Interviewer: The target is the co-chaperone protein HscB homolog from Pseudomonas entomophila: MGTPCHYALFDLQPAFRLDLDKLAVRYRELAREVHPDRFADASEREQRVALEKSAALNDAYQTLRSAPRRARYLLAIGGHEVPQEVTVHDPDFLLQQMQWREELEELQDEADLDGVGVFKKRLKVAQDTLNDDFADCWDDAAQRDKAERLMRRMQFLDKLAQEVRQLEERLDD

The starting nanobody is: QVQLVESGGALVQPGGSLRLSCAASGFTFSESTMRWYRQAPGKEREWVATIIRILSLMAYEDSVKGRFTISRDDARNTVYLQMNSLKPEDTAVYYCAKPQNLNEPSDDLYSWGQGTQVTVSS

This is the structural model for those sequences.
Amino acid sequence: MGTPCHYALFDLQPAFRLDLDKLAVRYRELAREVHPDRFADASEREQRVALEKSAALNDAYQTLRSAPRRARYLLAIGGHEVPQEVTVHDPDFLLQQMQWREELEELQDEADLDGVGVFKKRLKVAQDTLNDDFADCWDDAAQRDKAERLMRRMQFLDKLAQEVRQLEERLDD
Amino acid sequence: QVQLVESGGALVQPGGSLRLSCAASGFTFSESTMRWYRQAPGKEREWVATIIRILSLMAYEDSVKGRFTISRDDARNTVYLQMNSLKPEDTAVYYCAKPQNLNEPSDDLYSWGQGTQVTVSS
Repeated sequence: MGTPCHYALFDLQPAFRLDLDKLAVRYRELAREVHPDRFADASEREQRVALEKSAALNDAYQTLRSAPRRARYLLAIGGHEVPQEVTVHDPDFLLQQMQWREELEELQDEADLDGVGVFKKRLKVAQDTLNDDFADCWDDAAQRDKAERLMRRMQFLDKLAQEVRQLEERLDD
Repeated sequence: QVQLVESGGALVQPGGSLRLSCAASGFTFSESTMRWYRQAPGKEREWVATIIRILSLMAYEDSVKGRFTISRDDARNTVYLQMNSLKPEDTAVYYCAKPQNLNEPSDDLYSWGQGTQVTVSS
């Protein structure tokens, strides 16, 4: 038996737009109910099954709560093969990547905490724009190349957001 | 239109047994997780048991574990709660629930039945 669809675990239909607060509530309820501790007195087989199901539930939640991971997942179940390594022709975004990286490097070199705050806000706006664009096209076969480019852009901005948070933590010490 | 109709509630003596049924319609029952809750007078509604179809897993609140069994009959669109070794503390209105689709505009996370009264008294 293969792994159940992530959306099906939460009684959802596949969609990019999700209410993440409601998803988190449903995840926490299910996680409590299937928590391995509830099976501590059960047979070894039942304990193993509980661990596997709890792990599957967590993996599904972590995938769906992350916009770039959710986007990649939707393309994969929609019949797109989404290679991990791909040369994507996205020249406008390559320029933006360089500009984002250069600005972040300058903020780090100058230890500019106020500038980090401004950068985070710009990054959030860019992420919201990509999310909306992906949501509007991901399930359209005629726009499959666009949806993949948008998903790849999301992956970059998510990694950048992680790096910005780490920089902010270092400067705020 | 989702409908959930509980039945089987009764007055029983401590130590007795009772089987509750929840007849479901208006959705694809075989794909849905089903849950039982209960509400005693003056208390908040509390979770009792869940049957997660896709995981083939049943889970229970600690105070009912070993005494209550949740099951389902997909051919009859019915979920059951078998209650054994009943105690006065089990006295409550019992509700079945199904999760709502989170993509729909609704403040509620579940659709609820009307409930069935279980009273455990000597």

Where do they meet?

Designer: On a mostly helical surface. The target offers nonpolar patches around A8 and L9 and around V34 and F39, charged residues including R26, E29, E33 and R38, and a loop carrying D11, L12 and Q13. Numbering is sequential along each chain, not by an antibody scheme. Every structure and binding verdict here comes from computation, not experiment.

Interviewer: What does L to F at position 57, in the binder's CDR2, do?

Designer: Predicted affinity rises, and this mutant becomes the incumbent. Leucine touches target V34 and K53; phenylalanine keeps both and reaches F39, V49 and A50. The ring probably fills this largely nonpolar patch more fully, though contacts also shift elsewhere.

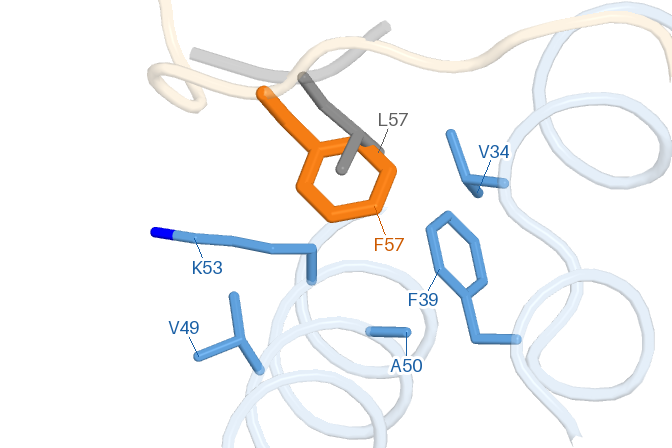
L to F at position 57, with the old side chain gray, the new one orange, and target V34, F39, V49, A50 and K53 blue. The close-ups each come from a single predicted structure, whose polar contacts are dashed; the text goes by what most predictions agree on, which may be fewer bonds.

Interviewer: And P to E at position 99, in CDR3?

Designer: Computed binding goes down, so proline stays. It rests against target D11. Glutamate gains a salt bridge to target R26 but brings its negative charge close to D11, and binder D62 loses its bridge to target R38. Those costs may outweigh the new pairing.

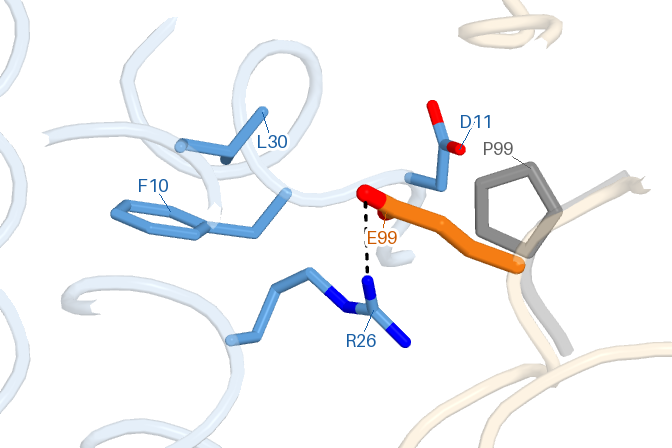
P to E at position 99, with target F10, D11, R26 and L30.

Interviewer: What about R to N at position 35, in CDR1?

Designer: Predicted affinity falls sharply, and the incumbent stands. Arginine forms a salt bridge with target E33, which short, neutral asparagine cannot replace. That is a plausible cause, but the mutant cannot be placed reliably on the target, so its contacts are unknown.

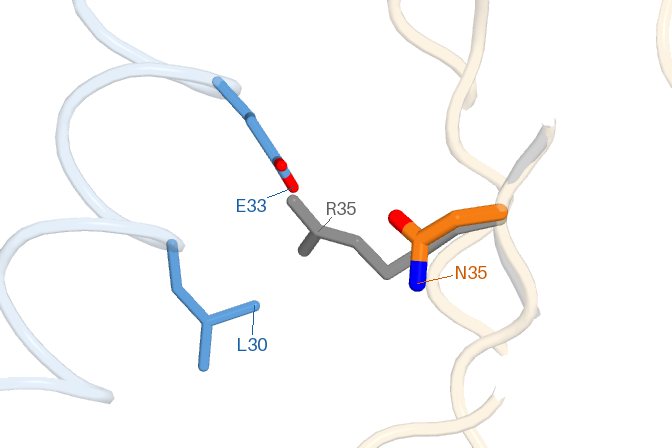
R to N at position 35, with target L30 and E33.

Interviewer: How does L to V at position 102, in CDR3, fare?

Designer: It is predicted to be tolerated, without a gain, so leucine stays. Both residues touch target L12 and K22. Valine trades R26 and a backbone hydrogen bond with D11 for contacts with D19 and L23, apparently an even exchange.

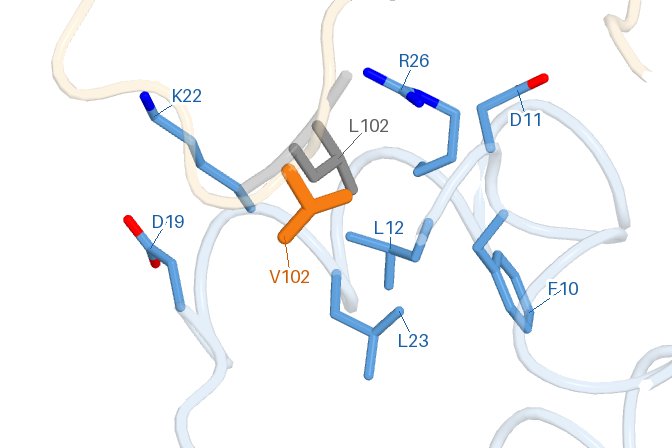
L to V at position 102, with target D11, L12, D19, K22, L23 and R26.

Interviewer: Next door, what about N to D at position 101?

Designer: Computed binding holds about level, and the mutation is not kept. Asparagine only grazes the target loop. Aspartate lies against target L12 and hydrogen-bonds to the Q13 backbone, but binder N103 loses those same interactions, so the role seems simply to pass between neighbours.

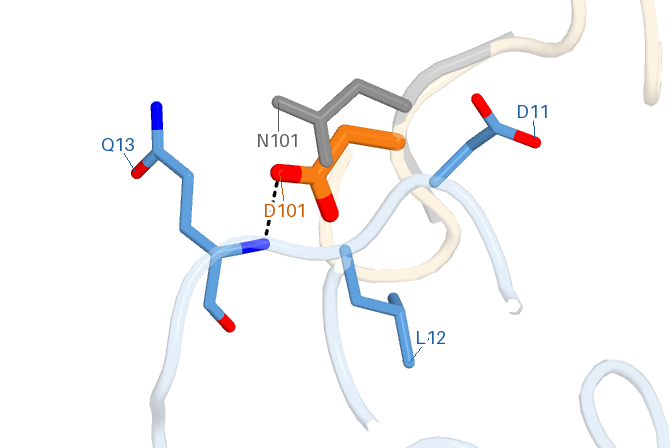
N to D at position 101, with target D11, L12 and Q13.

Interviewer: And Q to Y at position 100, also in CDR3?

Designer: Predicted affinity falls slightly, so glutamine remains. Neither residue does more than brush target D11 and R26, leaving the ring little to contribute. Contacts elsewhere are both gained and lost, and none clearly explains the dip.

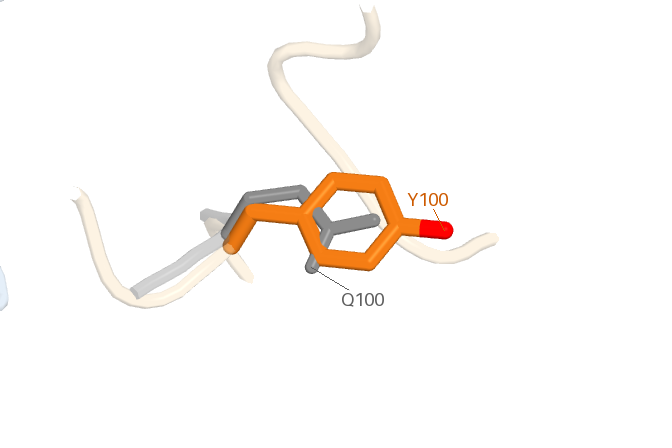
Q to Y at position 100, with no target residue near enough to draw.

Interviewer: Further along CDR3, what does L to H at position 109 do?

Designer: Computed binding is essentially unchanged, and leucine stays. Its backbone hydrogen-bonds to target R26, whereas histidine only skims V25 and R26. Binder S106 also loses its bond to target K22, suggesting that this stretch can loosen at little cost.

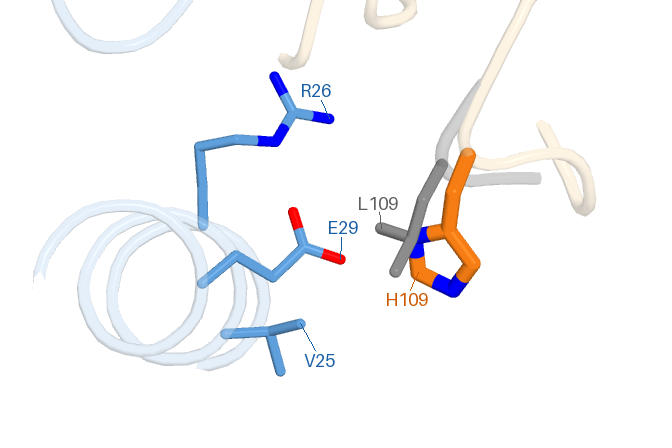
L to H at position 109, with target V25, R26 and E29.

Interviewer: What happens with E to I at position 31, in CDR1?

Designer: The mutation is predicted to be advantageous and joins F57 in the incumbent. Both side chains scarcely reach target A8, and the contact gained is distant, between the binder's Y60 backbone and target R38. Shedding a charge beside a nonpolar patch might help, but the local contacts do not explain the gain.

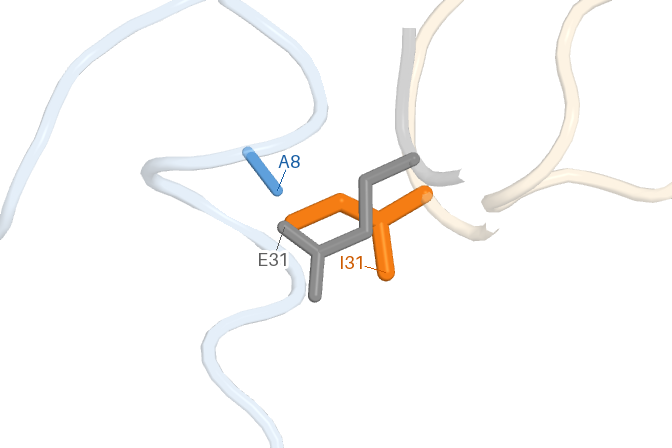
E to I at position 31, with target A8.

Interviewer: How about F to Q at position 57?

Designer: Computed binding goes down, so phenylalanine is retained. Glutamine keeps target K53 but gives up V34, F39, V49 and A50. A polar amide is probably a poor partner for those hydrophobic side chains.

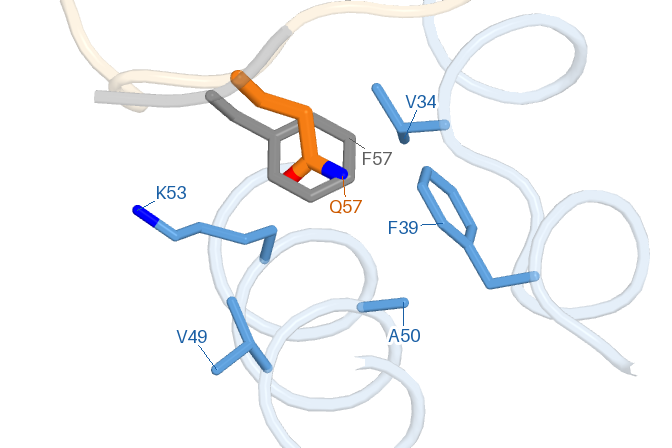
F to Q at position 57, with target V34, F39, V49, A50 and K53.

Interviewer: And L to W at position 55, in CDR2?

Designer: That is predicted to be damaging, and leucine stays. Tryptophan keeps leucine's contacts with target L9 and K53 and adds the target's P4, A56 and L57. However, the backbone hydrogen bond to K53 disappears, and binder F57 loses target A50. The bulky ring may displace its surroundings, so touching more need not mean fitting better.

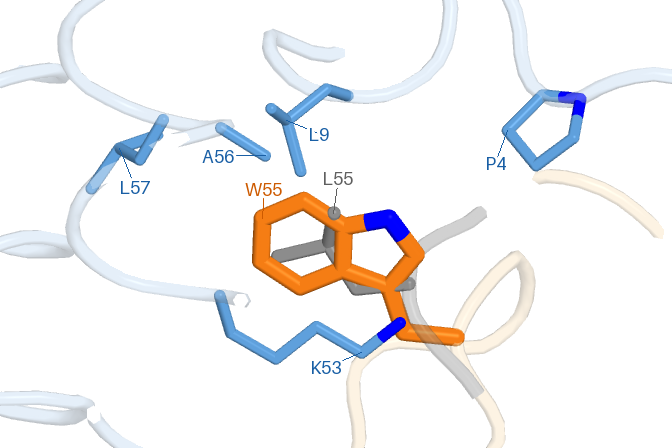
L to W at position 55, with target P4, L9, K53, A56 and L57.

Interviewer: What about its neighbour, with I to A at position 54?

Designer: Predicted affinity falls, and the incumbent keeps isoleucine. That side chain covers target A8 and L9, while alanine reaches only L9. A lone methyl group probably buries too little of this patch. The bond from binder Y60 to target R38 is lost as well.

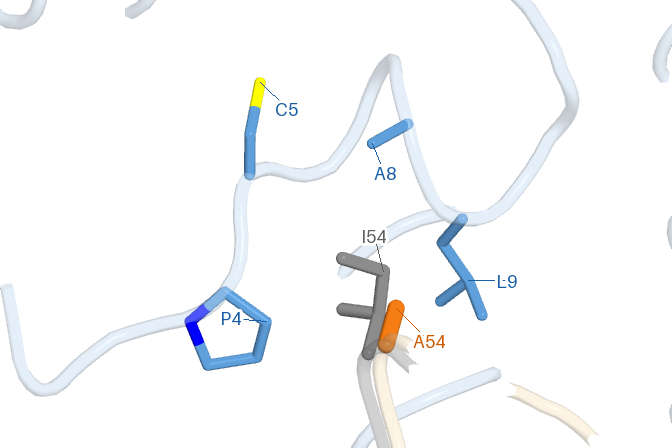
I to A at position 54, with target P4, C5, A8 and L9.

Interviewer: What does N to R at position 101 give?

Designer: Computed binding goes down, so asparagine remains. Arginine settles against target Q13, which asparagine hardly reaches, while binder Y60 again loses its bond to target R38. Confining a long, charged side chain without a salt bridge may be costly, though the contacts leave the cause unclear.

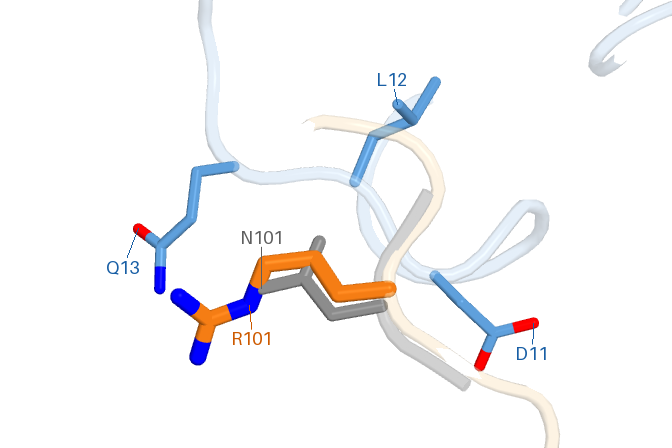
N to R at position 101, with target D11, L12 and Q13.

Interviewer: With I31 now in the binder, how does L to V at position 102 fare?

Designer: Again predicted affinity hardly moves, and leucine is kept. Valine retains target L12, K22 and R26 and adds F10 and L23, but lacks the backbone bond to D11. Either branched, nonpolar residue seems to suit this spot.

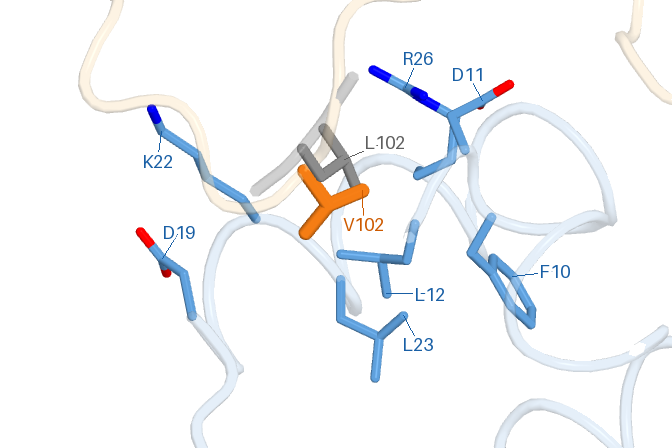
L to V at position 102, with target F10, D11, L12, K22, L23 and R26.

Interviewer: And R to N at position 35 on this incumbent?

Designer: It is predicted to be damaging and is dropped. Arginine here forms salt bridges with both target E29 and E33, while asparagine makes no lasting contact. This supports the idea that the acidic patch needs a long, positive side chain.

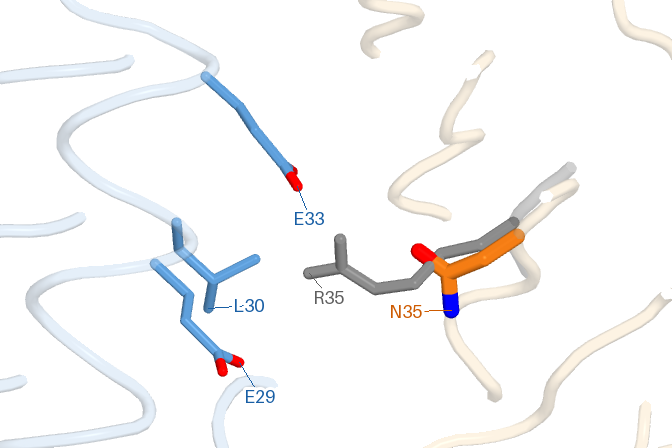
R to N at position 35, with target E29, L30 and E33.

Interviewer: What about R to K at position 35?

Designer: Computed binding goes up, and K35 enters the incumbent alongside I31 and F57. Lysine keeps the salt bridge to target E33 but lets go of E29. Elsewhere, binder A59 shifts from target E33 to V34, and the binder's Q100 backbone bonds to target R26. The E33 pairing appears sufficient, and lysine's smaller charged tip may let the interface settle better.

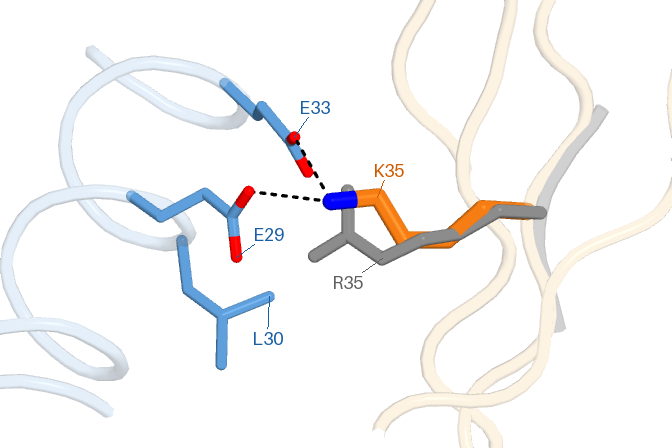
R to K at position 35, with target E29, L30 and E33.

Interviewer: What happens on reversing an earlier mutation, with F to L at position 57?

Designer: The reversal is predicted to be tolerated, with little change, so phenylalanine stays. Leucine loses target V49 and A50 but holds V34, K53 and also F39, which it missed in the starting design. That may be why the ring's earlier advantage fades: a residue's value can depend on the rest of the binder.

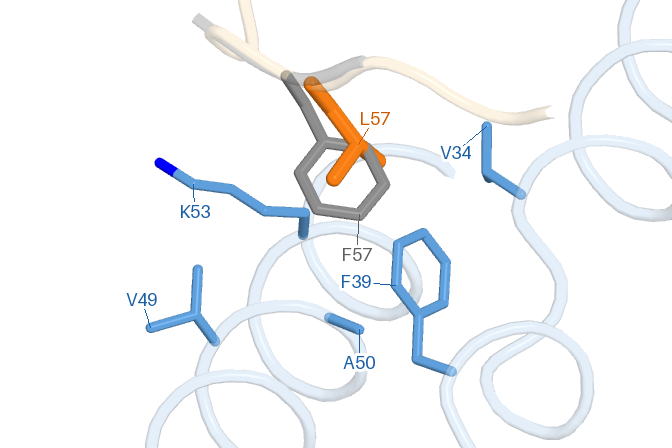
F to L at position 57, with target V34, F39, V49, A50 and K53.

Interviewer: And I to L at position 54?

Designer: Predicted affinity stays about the same, and isoleucine remains. Both isomers cover target A8 and L9. Taken with the alanine mutant, this suggests that nonpolar bulk matters more here than where the side chain branches.

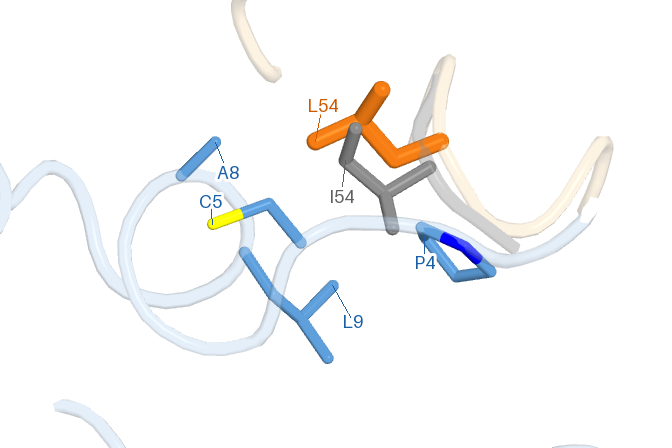
I to L at position 54, with target P4, C5, A8 and L9.

Interviewer: What does S to D at position 106, in CDR3, do?

Designer: Computed binding holds steady, so the incumbent is unchanged. Either residue hydrogen-bonds to target K22 through its backbone. Aspartate forms no salt bridge with that lysine, which may explain why the added charge brings nothing.

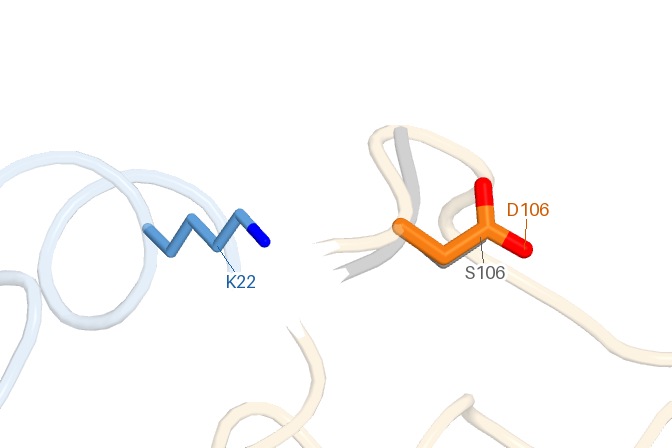
S to D at position 106, with target K22.

Interviewer: Which design comes out best overall?

Designer: The one combining E to I at position 31, R to K at position 35 and L to F at position 57. Its predicted binding is far better than the starting nanobody's, and its interface is modelled with confidence.

Its sequence is: QVQLVESGGALVQPGGSLRLSCAASGFTFSISTMKWYRQAPGKEREWVATIIRILSFMAYEDSVKGRFTISRDDARNTVYLQMNSLKPEDTAVYYCAKPQNLNEPSDDLYSWGQGTQVTVSS

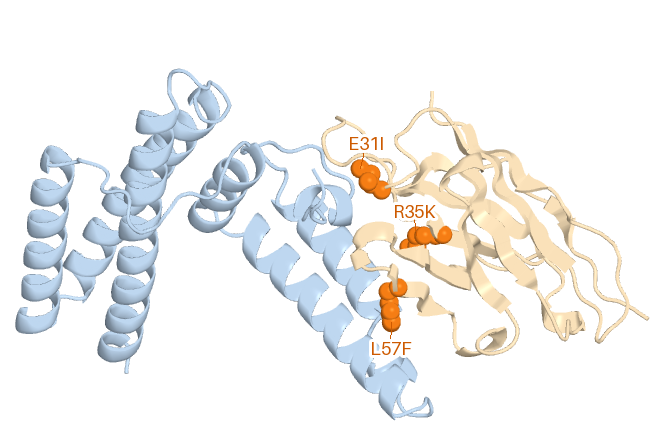
The whole final complex, with the target pale blue, the binder pale orange, and side chains that differ from the start as orange spheres.

Interviewer: So what does this target want from a binder?

Designer: The predictions favor a positive side chain at binder position 35 to pair with target E33, with lysine ahead of arginine. They also favor a hydrophobic CDR2: isoleucine or leucine at 54 over target A8 and L9, leucine at 55 against target L9, and phenylalanine at 57 by target V34 and F39, where leucine does about as well in the final background. Isoleucine is preferred to glutamate at 31, for uncertain reasons.

In CDR3, they favor proline at 99 beside target D11, and leucine or valine at 102 against target L12 and K22. Much of that loop attaches through backbone hydrogen bonds, and none of its mutations raises predicted affinity.

They argue against asparagine at 35, alanine at 54, tryptophan at 55, glutamine at 57, glutamate at 99, arginine at 101 and, mildly, tyrosine at 100. Matching charge and size to each patch appears to matter more than adding contacts.